# Designing an antibody Fv against cytochrome c556: a worked example

Target, cytochrome c556 from Gammaproteobacteria: MHVLIRSLVVTALTLSFSSIGFAQDKQPTPEERAYKFRTSLFQTFAWKLGQLAQAKGRDDQPAFSQHAKDLAYLSTLIEEGFAIDNSIPEGSSAKAEIWEDFADFKDKASNLTTLSQGLTDADAMAGFDPRDFGSKACGTCHREYKVKD

Starting design, an antibody Fv with heavy chain (H:) and light chain (L:): VH: DVQLQESGPSLVKPSQTLSLTCSVTGDSVSSKSWSWIRKFPGNRLEYMGYVDRDGDPLYNPSLKSRISITRDTSKNQYYLDLNSVTTEDTATYYCANRSKQYWGQGTLVTVSA VL: DIVLTQSPATLSVTPGNSVSLSCRASQSVFSSLHWYQQKSHESPRLLIKAASKLLSGIPSRFSGSGSGTDFTLSINSVETEDFGMYFCQQNLDFPYTFGGGTKLEIK

Predicted complex (target, then binder):
Amino acid sequence: MHVLIRSLVVTALTLSFSSIGFAQDKQPTPEERAYKFRTSLFQTFAWKLGQLAQAKGRDDQPAFSQHAKDLAYLSTLIEEGFAIDNSIPEGSSAKAEIWEDFADFKDKASNLTTLSQGLTDADAMAGFDPRDFGSKACGTCHREYKVKD
Amino acid sequence: DVQLQESGPSLVKPSQTLSLTCSVTGDSVSSKSWSWIRKFPGNRLEYMGYVDRDGDPLYNPSLKSRISITRDTSKNQYYLDLNSVTTEDTATYYCANRSKQYWGQGTLVTVSA
Amino acid sequence: DIVLTQSPATLSVTPGNSVSLSCRASQSVFSSLHWYQQKSHESPRLLIKAASKLLSGIPSRFSGSGSGTDFTLSINSVETEDFGMYFCQQNLDFPYTFGGGTKLEIK
Repeated sequence: MHVLIRSLVVTALTLSFSSIGFAQDKQPTPEERAYKFRTSLFQTFAWKLGQLAQAKGRDDQPAFSQHAKDLAYLSTLIEEGFAIDNSIPEGSSAKAEIWEDFADFKDKASNLTTLSQGLTDADAMAGFDPRDFGSKACGTCHREYKVKD
Repeated sequence: DVQLQESGPSLVKPSQTLSLTCSVTGDSVSSKSWSWIRKFPGNRLEYMGYVDRDGDPLYNPSLKSRISITRDTSKNQYYLDLNSVTTEDTATYYCANRSKQYWGQGTLVTVSA
Repeated sequence: DIVLTQSPATLSVTPGNSVSLSCRASQSVFSSLHWYQQKSHESPRLLIKAASKLLSGIPSRFSGSGSGTDFTLSINSVETEDFGMYFCQQNLDFPYTFGGGTKLEIK
């Protein structure tokens, strides 16, 4: 579970930190701040998915439900992380197509919110599979809006 | 006010390459992603693929390696090449931007001996 | 590929009456479903994006609803210029796919 979500989010975070060595001496641009915000947000998604999987493994319904609510709320912040037009600083894997049709990007990004809200249903824990969830929530957006290399 | 216009042959023989041009006015071909869509006899529409702002294409797997979509920023045009055509490739071919808000008029291409 | 099934295939209507056109997806497309109109000898025209968002310049008698797998295009008080083909199209997952269309014709 953590491996799949960490692969989607950790790759972005790892590349970002390895590329910043010289830039430490100057004020970050608005684009760099937005990038830092959204990569931190994606790391938080990976954390919450891990917490959902652990709560399921313990058969801990109250914890599972709370993590689902947290994930649903946090996912509403994705739009803010991309609000600055063409914010693709060094290290970012975001594609310019995000802003070519930002309404489409927002609609697809909101799928995580929809799926997370579904996890708050009383019987959702039994059917939860973090790999399947990550694929449905993230895969289509990454296929069109993220640079693979 | 973006305008798209298809051009190319209306008749192509089986096994040949179908080559079409889309001329773009009112916008730079490098500022958007551009697609090809075709409509078969019987009103079935098929999304063929697009070329993105970096010039990288994404193709419908149903066309396998027969399709190529490229662009020329100096002419403000983008292109469709479809190799090894058969009569099943007879269709009206449209160029459109990726969001499909702007469409060309379409050009009928018949594949026949 | 995500299959879109439109029904009915043909819908005969007297101008002034209202109609609803159905599009069903083989799996959830959330709200990534769009509606096009194509009149004879014309290119497709986008009417509604994202299930329910009416494009600028499209008459308000057109509306869209639905999410997930079941979608509806509604035309309130059909006018003579509305006759033609209507297609739904999903862009959730590549390849993007179209429904088979509904022909709206005069009764």

Every structure and outcome here was computed, not measured: these are in silico predictions, resting on how a model rates the interface. Residues are numbered sequentially along each chain; those without a prefix belong to the target.

## 1. H:D54S

The first variant replaced an acidic residue in CDR-H2 with a small, neutral one. In the starting design, H:D54 made no steady contact with the target.

The substitution is predicted to leave binding about unchanged, so the parent sequence stayed as it was. The modelled pose shifted, and H:S54 came only within glancing reach of T140. H:D54 probably mattered little because it had no steady contact to lose.

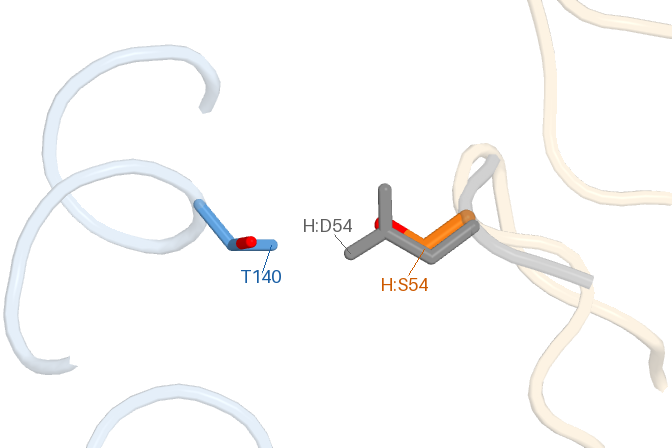
H:D54S near T140, with the old side chain in gray, the new one in orange and the target in blue; the old binder is laid onto the new pose. Dashes in these pictures mark polar contacts in a single prediction; the discussion ignores those that don't recur across predictions.

## 2. H:S33V + H:D52G + L:F30W + L:K49E

Four contacting residues changed together. In CDR-H1, H:S33 hydrogen-bonded to E97 and E100, and its backbone also bonded to E100. In CDR-H2, H:D52 formed a salt bridge with K95, although it also lay against E97, which carries the same charge. In CDR-L1, L:F30 packed against N111, T114 and L115. The framework residue L:K49 formed a salt bridge with D101.

This variant is a far poorer predicted binder, and the parent sequence was kept. The model did not settle on a reliable pose, so no new contacts can be read. L:K49E would place a negative charge where a lysine had paired with D101, which may have contributed, but the four effects cannot be separated.

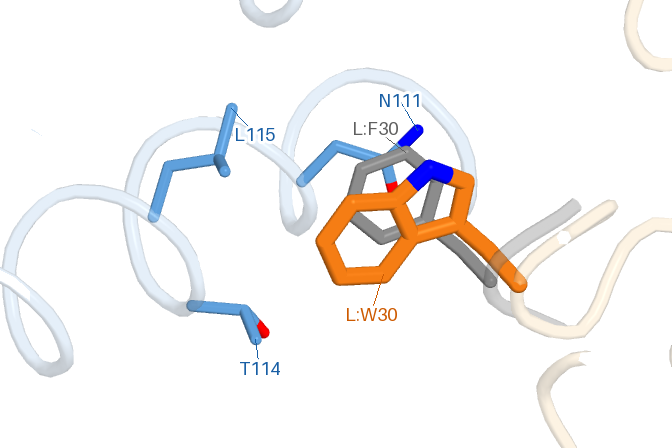
L:F30W, with target residues N111, T114 and L115.

## 3. H:S33R

Here H:S33 changed alone, from a small polar residue to a long, positively charged one. As before, the serine hydrogen-bonded to E97 and E100, with a further backbone bond to E100.

The substitution is predicted to impair binding severely, and it was not carried forward. Again the model gave no pose firm enough to interpret. Charge alone would seem to favor arginine beside two glutamates, so its much greater size is the likelier problem.

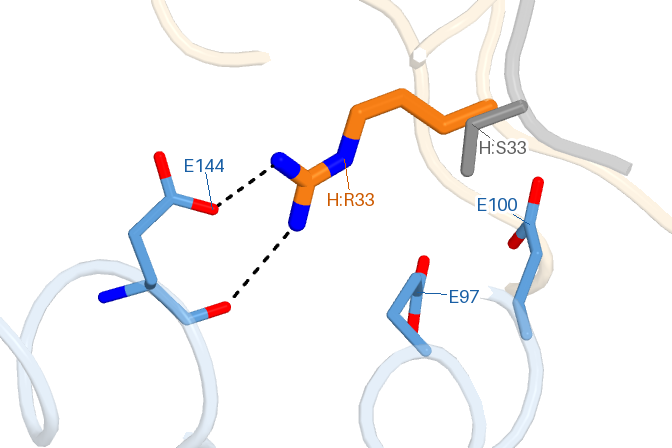
H:S33R, with target residues E97, E100 and E144.

## 4. L:N91E

L:N91, in CDR-L3, hydrogen-bonded to D104 through its side chain and to K108 through its backbone. The substitution kept a polar side chain but added a negative charge.

The modelled interface deteriorated greatly, and the parent sequence remained in place. No dependable arrangement emerged for L:E91. A likely reason is repulsion between the new glutamate and D104, both negatively charged.

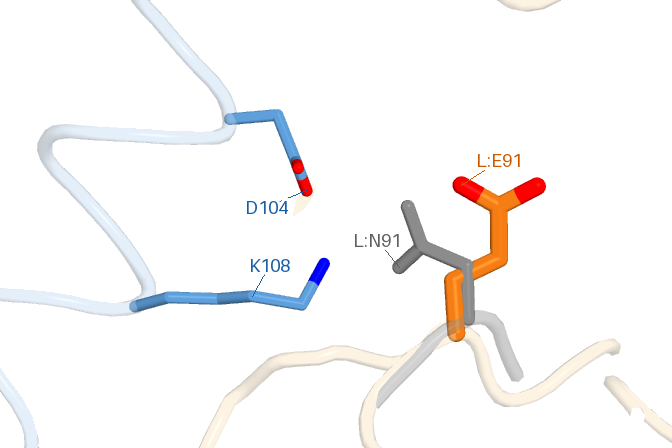
L:N91E, with target residues D104 and K108.

## 5. H:K32M + H:S33R + L:F30V + L:L92M

H:S33R returned with three companions. In the parent sequence, H:K32 packed against E100, H:S33 made its hydrogen bonds to E97 and E100, and L:F30 packed against N111, T114 and L115. L:L92, in CDR-L3, made only marginal contact with K108, N111 and T140.

This variant is predicted to bind about as well as the parent sequence, which was retained. The binder adopted a different pose. H:R33 now formed salt bridges with D101 and D104, while H:M32 lost steady contact. L:V30 packed against D85; L:M92 packed against F102 and made backbone hydrogen bonds to A103 and K106. The new charge pairs may have helped offset the lost contacts, though the combination does not show which substitutions mattered.

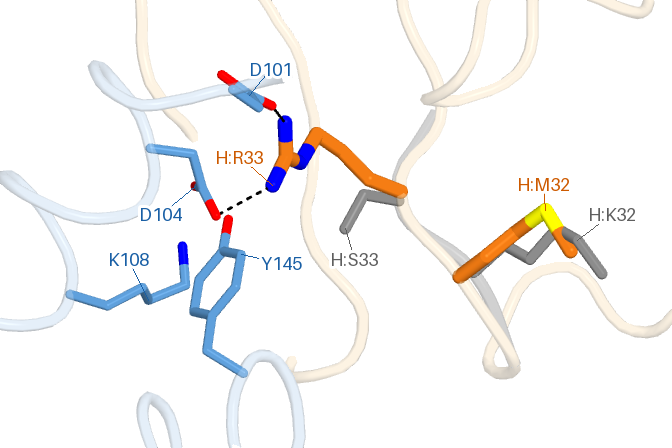
H:S33R and H:K32M near D101, D104, K108 and Y145, with the old binder laid onto the new pose.

## 6. H:R53K + H:R98H + L:L92N + L:Y96R

This variant altered both chains. In CDR-H2, H:R53 packed against A96 and E97 and made a backbone hydrogen bond to E97. In CDR-H3, H:R98 formed a salt bridge with E144. L:L92 had only its marginal contacts, while L:Y96, also in CDR-L3, hydrogen-bonded to E144 and packed against it.

The combination is expected to hurt binding badly, and none of it was kept. The model offered no trustworthy pose for the new side chains. The contacts therefore do not explain the loss, and it cannot be assigned to any one of the four.

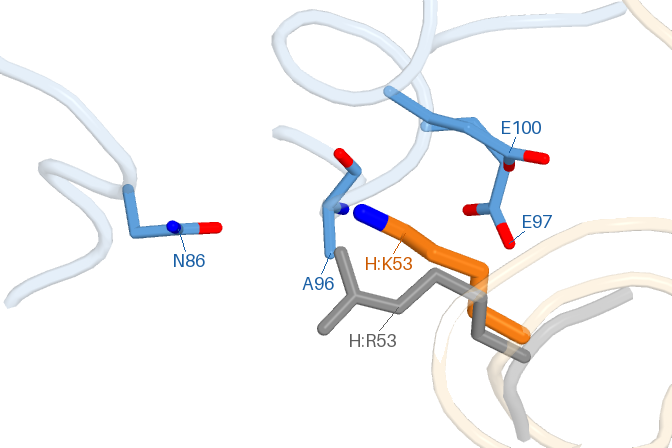
H:R53K, with target residues N86, A96, E97 and E100; the variant is laid onto the parent's pose.

## 7. L:Y96W

L:Y96 now changed alone, to a larger aromatic residue. The tyrosine had both hydrogen-bonded to E144 and packed against it.

The variant is a better predicted binder, and L:W96 entered the parent sequence. The hydrogen bond disappeared, but the tryptophan still packed against E144, and H:R98 gained packing against the same glutamate. The larger aromatic surface probably more than made up for the missing hydrogen bond.

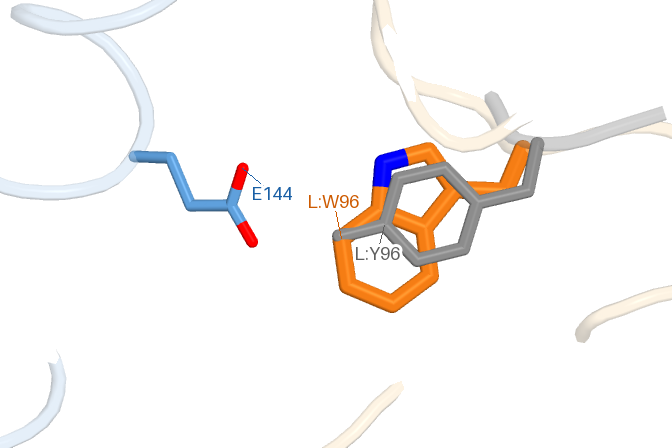
L:Y96W, with target residue E144.

## 8. H:S31R + H:K32R + L:L92Q + L:F94R

These four substitutions were added to L:W96. H:S31, in CDR-H1, and L:F94, in CDR-L3, made no steady target contact. H:K32 packed against E100, and L:L92 packed against T140.

Together the substitutions are predicted to improve binding, and all four were carried forward. L:Q92 kept its packing against T140 and added side-chain hydrogen bonds to N111 and T140, plus a backbone bond to T140. L:R94 formed a salt bridge with E144 and hydrogen-bonded to the backbone of R143. By contrast, H:R31 found no steady contact and H:R32 only grazed E100.

Elsewhere, L:S32 gained a hydrogen bond to K108, while H:R98 lost its packing against E97 and E144. The new polar and charged contacts in CDR-L3 are a plausible source of the gain, but the substitutions were not tested separately.

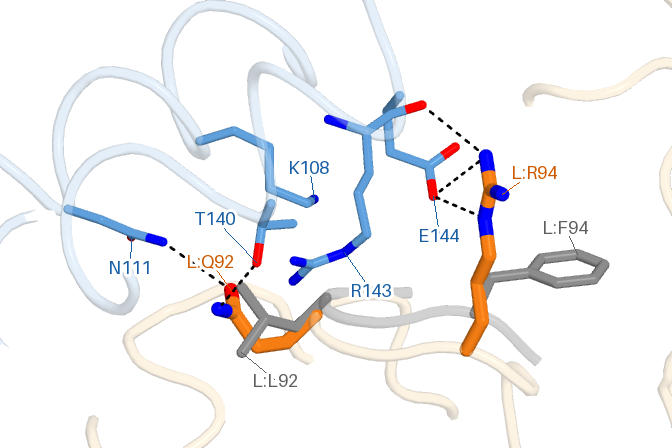
L:L92Q and L:F94R, with target residues K108, N111, T140, R143 and E144.

## 9. H:V29I

H:V29 lies in CDR-H1 and made no steady contact with the target. Isoleucine is slightly larger and equally nonpolar.

Predicted binding was essentially unchanged, and the parent sequence kept its valine. H:I29 also made no steady contact, which fits a conservative substitution away from the target.

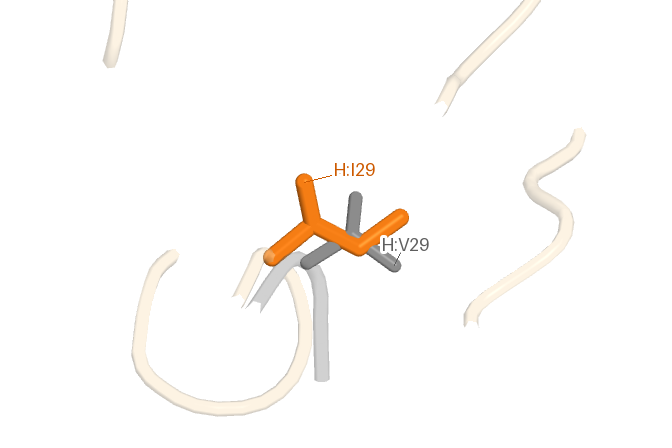
H:V29I, with no target residue close enough to be drawn.

## 10. H:R98K

In the parent sequence, H:R98 in CDR-H3 held a salt bridge with E144. Lysine differs in shape but carries the same positive charge.

The variant is predicted to bind about equally well, and the arginine was retained. H:K98 formed the same salt bridge with E144, suggesting that positive charge matters more here than the choice between these two side chains.

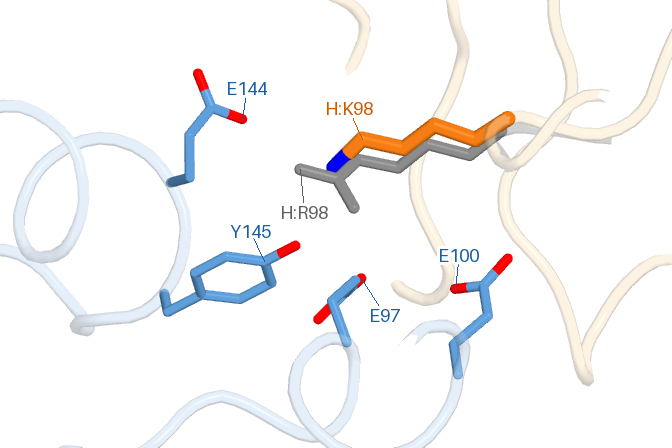
H:R98K, with target residues E97, E100, E144 and Y145.

## 11. L:F30R + L:S32F + L:Q92Y + L:W96R

All four substitutions fell in the light chain. L:F30 packed against N111 and L115, and L:S32, also in CDR-L1, hydrogen-bonded to D107 and K108. L:Q92 bonded to N111 and T140 and packed against T140. L:W96 packed against E144.

This variant is a far poorer predicted binder, and the parent sequence was unchanged. The pose moved: L:R30 packed against A83, L:F32 against W99 and F102, and L:Y92 against F102, with a backbone hydrogen bond to K106. L:R96 formed a salt bridge with D101. The new contacts evidently did not compensate for those lost, but no single substitution can be blamed.

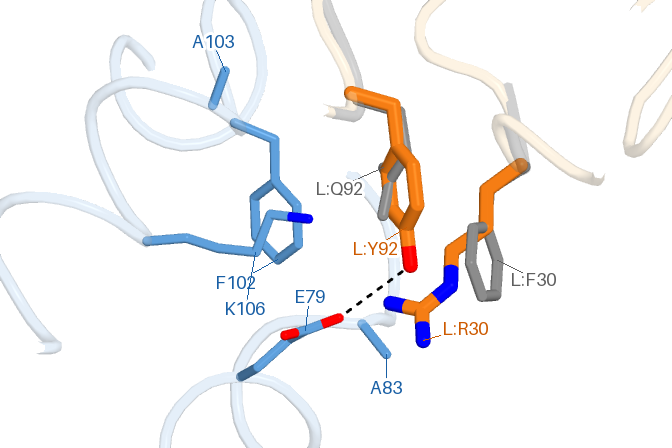
L:Q92Y and L:F30R near E79, A83, F102, A103 and K106, with the old binder laid onto the new pose.

## 12. H:S33L

H:S33 still hydrogen-bonded to E97 and E100 through its side chain and to E100 through its backbone. Leucine is larger and nonpolar.

The substitution is predicted to impair binding greatly, and the serine stayed. H:L33 packed against E97 and preserved the backbone bond to E100, but the side-chain hydrogen bonds were gone. H:R53 also lost its backbone bond to E97, while H:R32 gained packing against E100. A nonpolar side chain probably could not replace the serine's polar contacts with two glutamates.

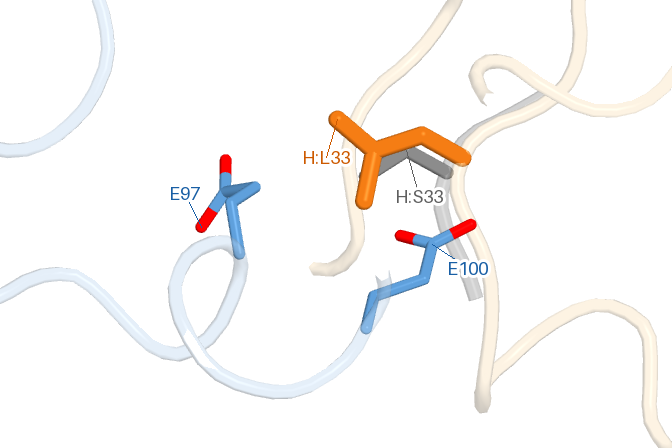
H:S33L, with target residues E97 and E100.

## 13. H:Q101S

H:Q101, in CDR-H3, made no steady target contact. Serine is shorter but also polar and uncharged.

The modelled interface neither improved nor deteriorated appreciably, so the parent sequence was kept. H:S101 made no steady contact either, consistent with a position that contributes little directly.

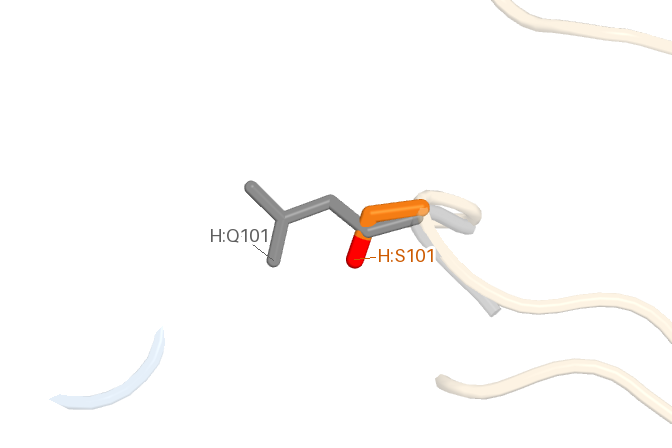
H:Q101S, with no target residue close enough to be drawn.

## 14. H:R98K + L:S31T + L:S32F + L:Q92Y

The last variant joined H:R98K to three light-chain substitutions. H:R98 held its salt bridge with E144. L:S31 hydrogen-bonded to D107, and L:S32 to D107 and K108. L:Q92 bonded to N111 and T140 and packed against T140.

The combination is expected to hurt binding severely, and it was set aside. No reliable pose was available to show why. Since H:R98K alone had changed little, the loss more likely involves the light-chain substitutions or their combination with it.

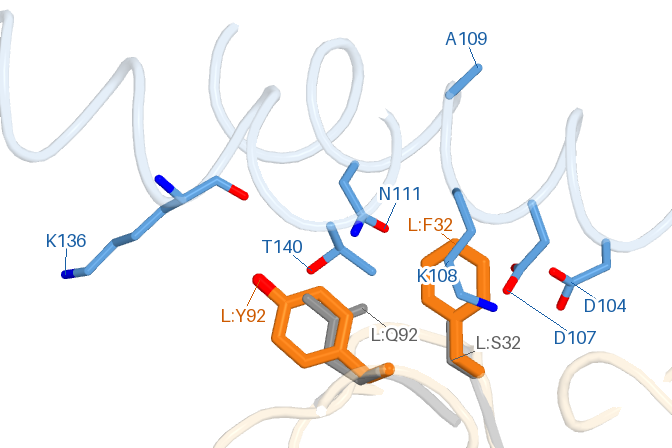
L:Q92Y and L:S32F near D104, D107, K108, A109, N111, K136 and T140, with the variant laid onto the parent's pose.

## The final design

The best design was the variant from section 8, carrying L:Y96W, H:S31R, H:K32R, L:L92Q and L:F94R. It is a far better predicted binder than the starting design.

Final design: VH: DVQLQESGPSLVKPSQTLSLTCSVTGDSVSRRSWSWIRKFPGNRLEYMGYVDRDGDPLYNPSLKSRISITRDTSKNQYYLDLNSVTTEDTATYYCANRSKQYWGQGTLVTVSA VL: DIVLTQSPATLSVTPGNSVSLSCRASQSVFSSLHWYQQKSHESPRLLIKAASKLLSGIPSRFSGSGSGTDFTLSINSVETEDFGMYFCQQNQDRPWTFGGGTKLEIK

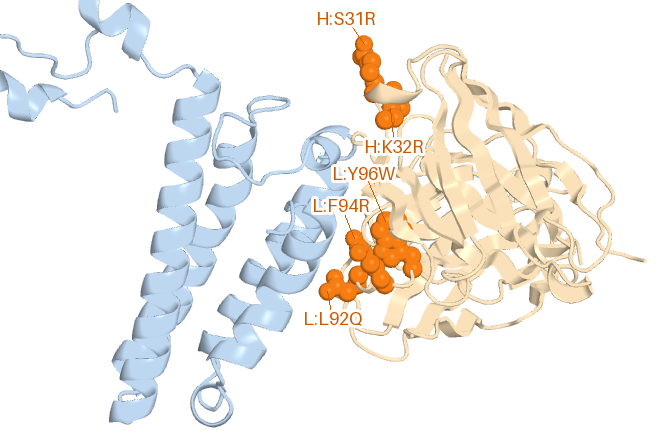
The whole final complex, with the target in pale blue, the binder in pale orange and the side chains that differ from the start as orange spheres.

## What this target wants from a binder

The modelled site is rich in acidic residues, and the predictions favor answering them with positive charge and small polar groups. At H:98, a positive side chain suits E144, with arginine and lysine about equal. L:R94 also pairs with E144, though its benefit was seen only alongside other substitutions. L:K49 pairs with D101; its reversal to glutamate was tested only in a failed combination.

Position H:33 favors a small polar serine facing E97 and E100. Arginine and leucine were each far worse alone, although arginine was tolerated in a combination that shifted the pose. L:91 favors neutral asparagine beside D104, not glutamate.

L:96 favors a large aromatic residue against E144, with tryptophan ahead of tyrosine. At L:92, glutamine fits well among N111 and T140, but its own contribution remains unisolated. Tyrosine there, together with phenylalanine at L:32, appeared in two failed combinations, so both call for caution.

Negative charge is not excluded everywhere: H:D52 pairs with K95, and L:D93 with R143. H:29, H:54 and H:101 lacked steady contacts, and the single substitutions tried there changed little. The predictions favor matching each charge locally, preserving small polar contacts, and testing substitutions singly when their effects need to be told apart.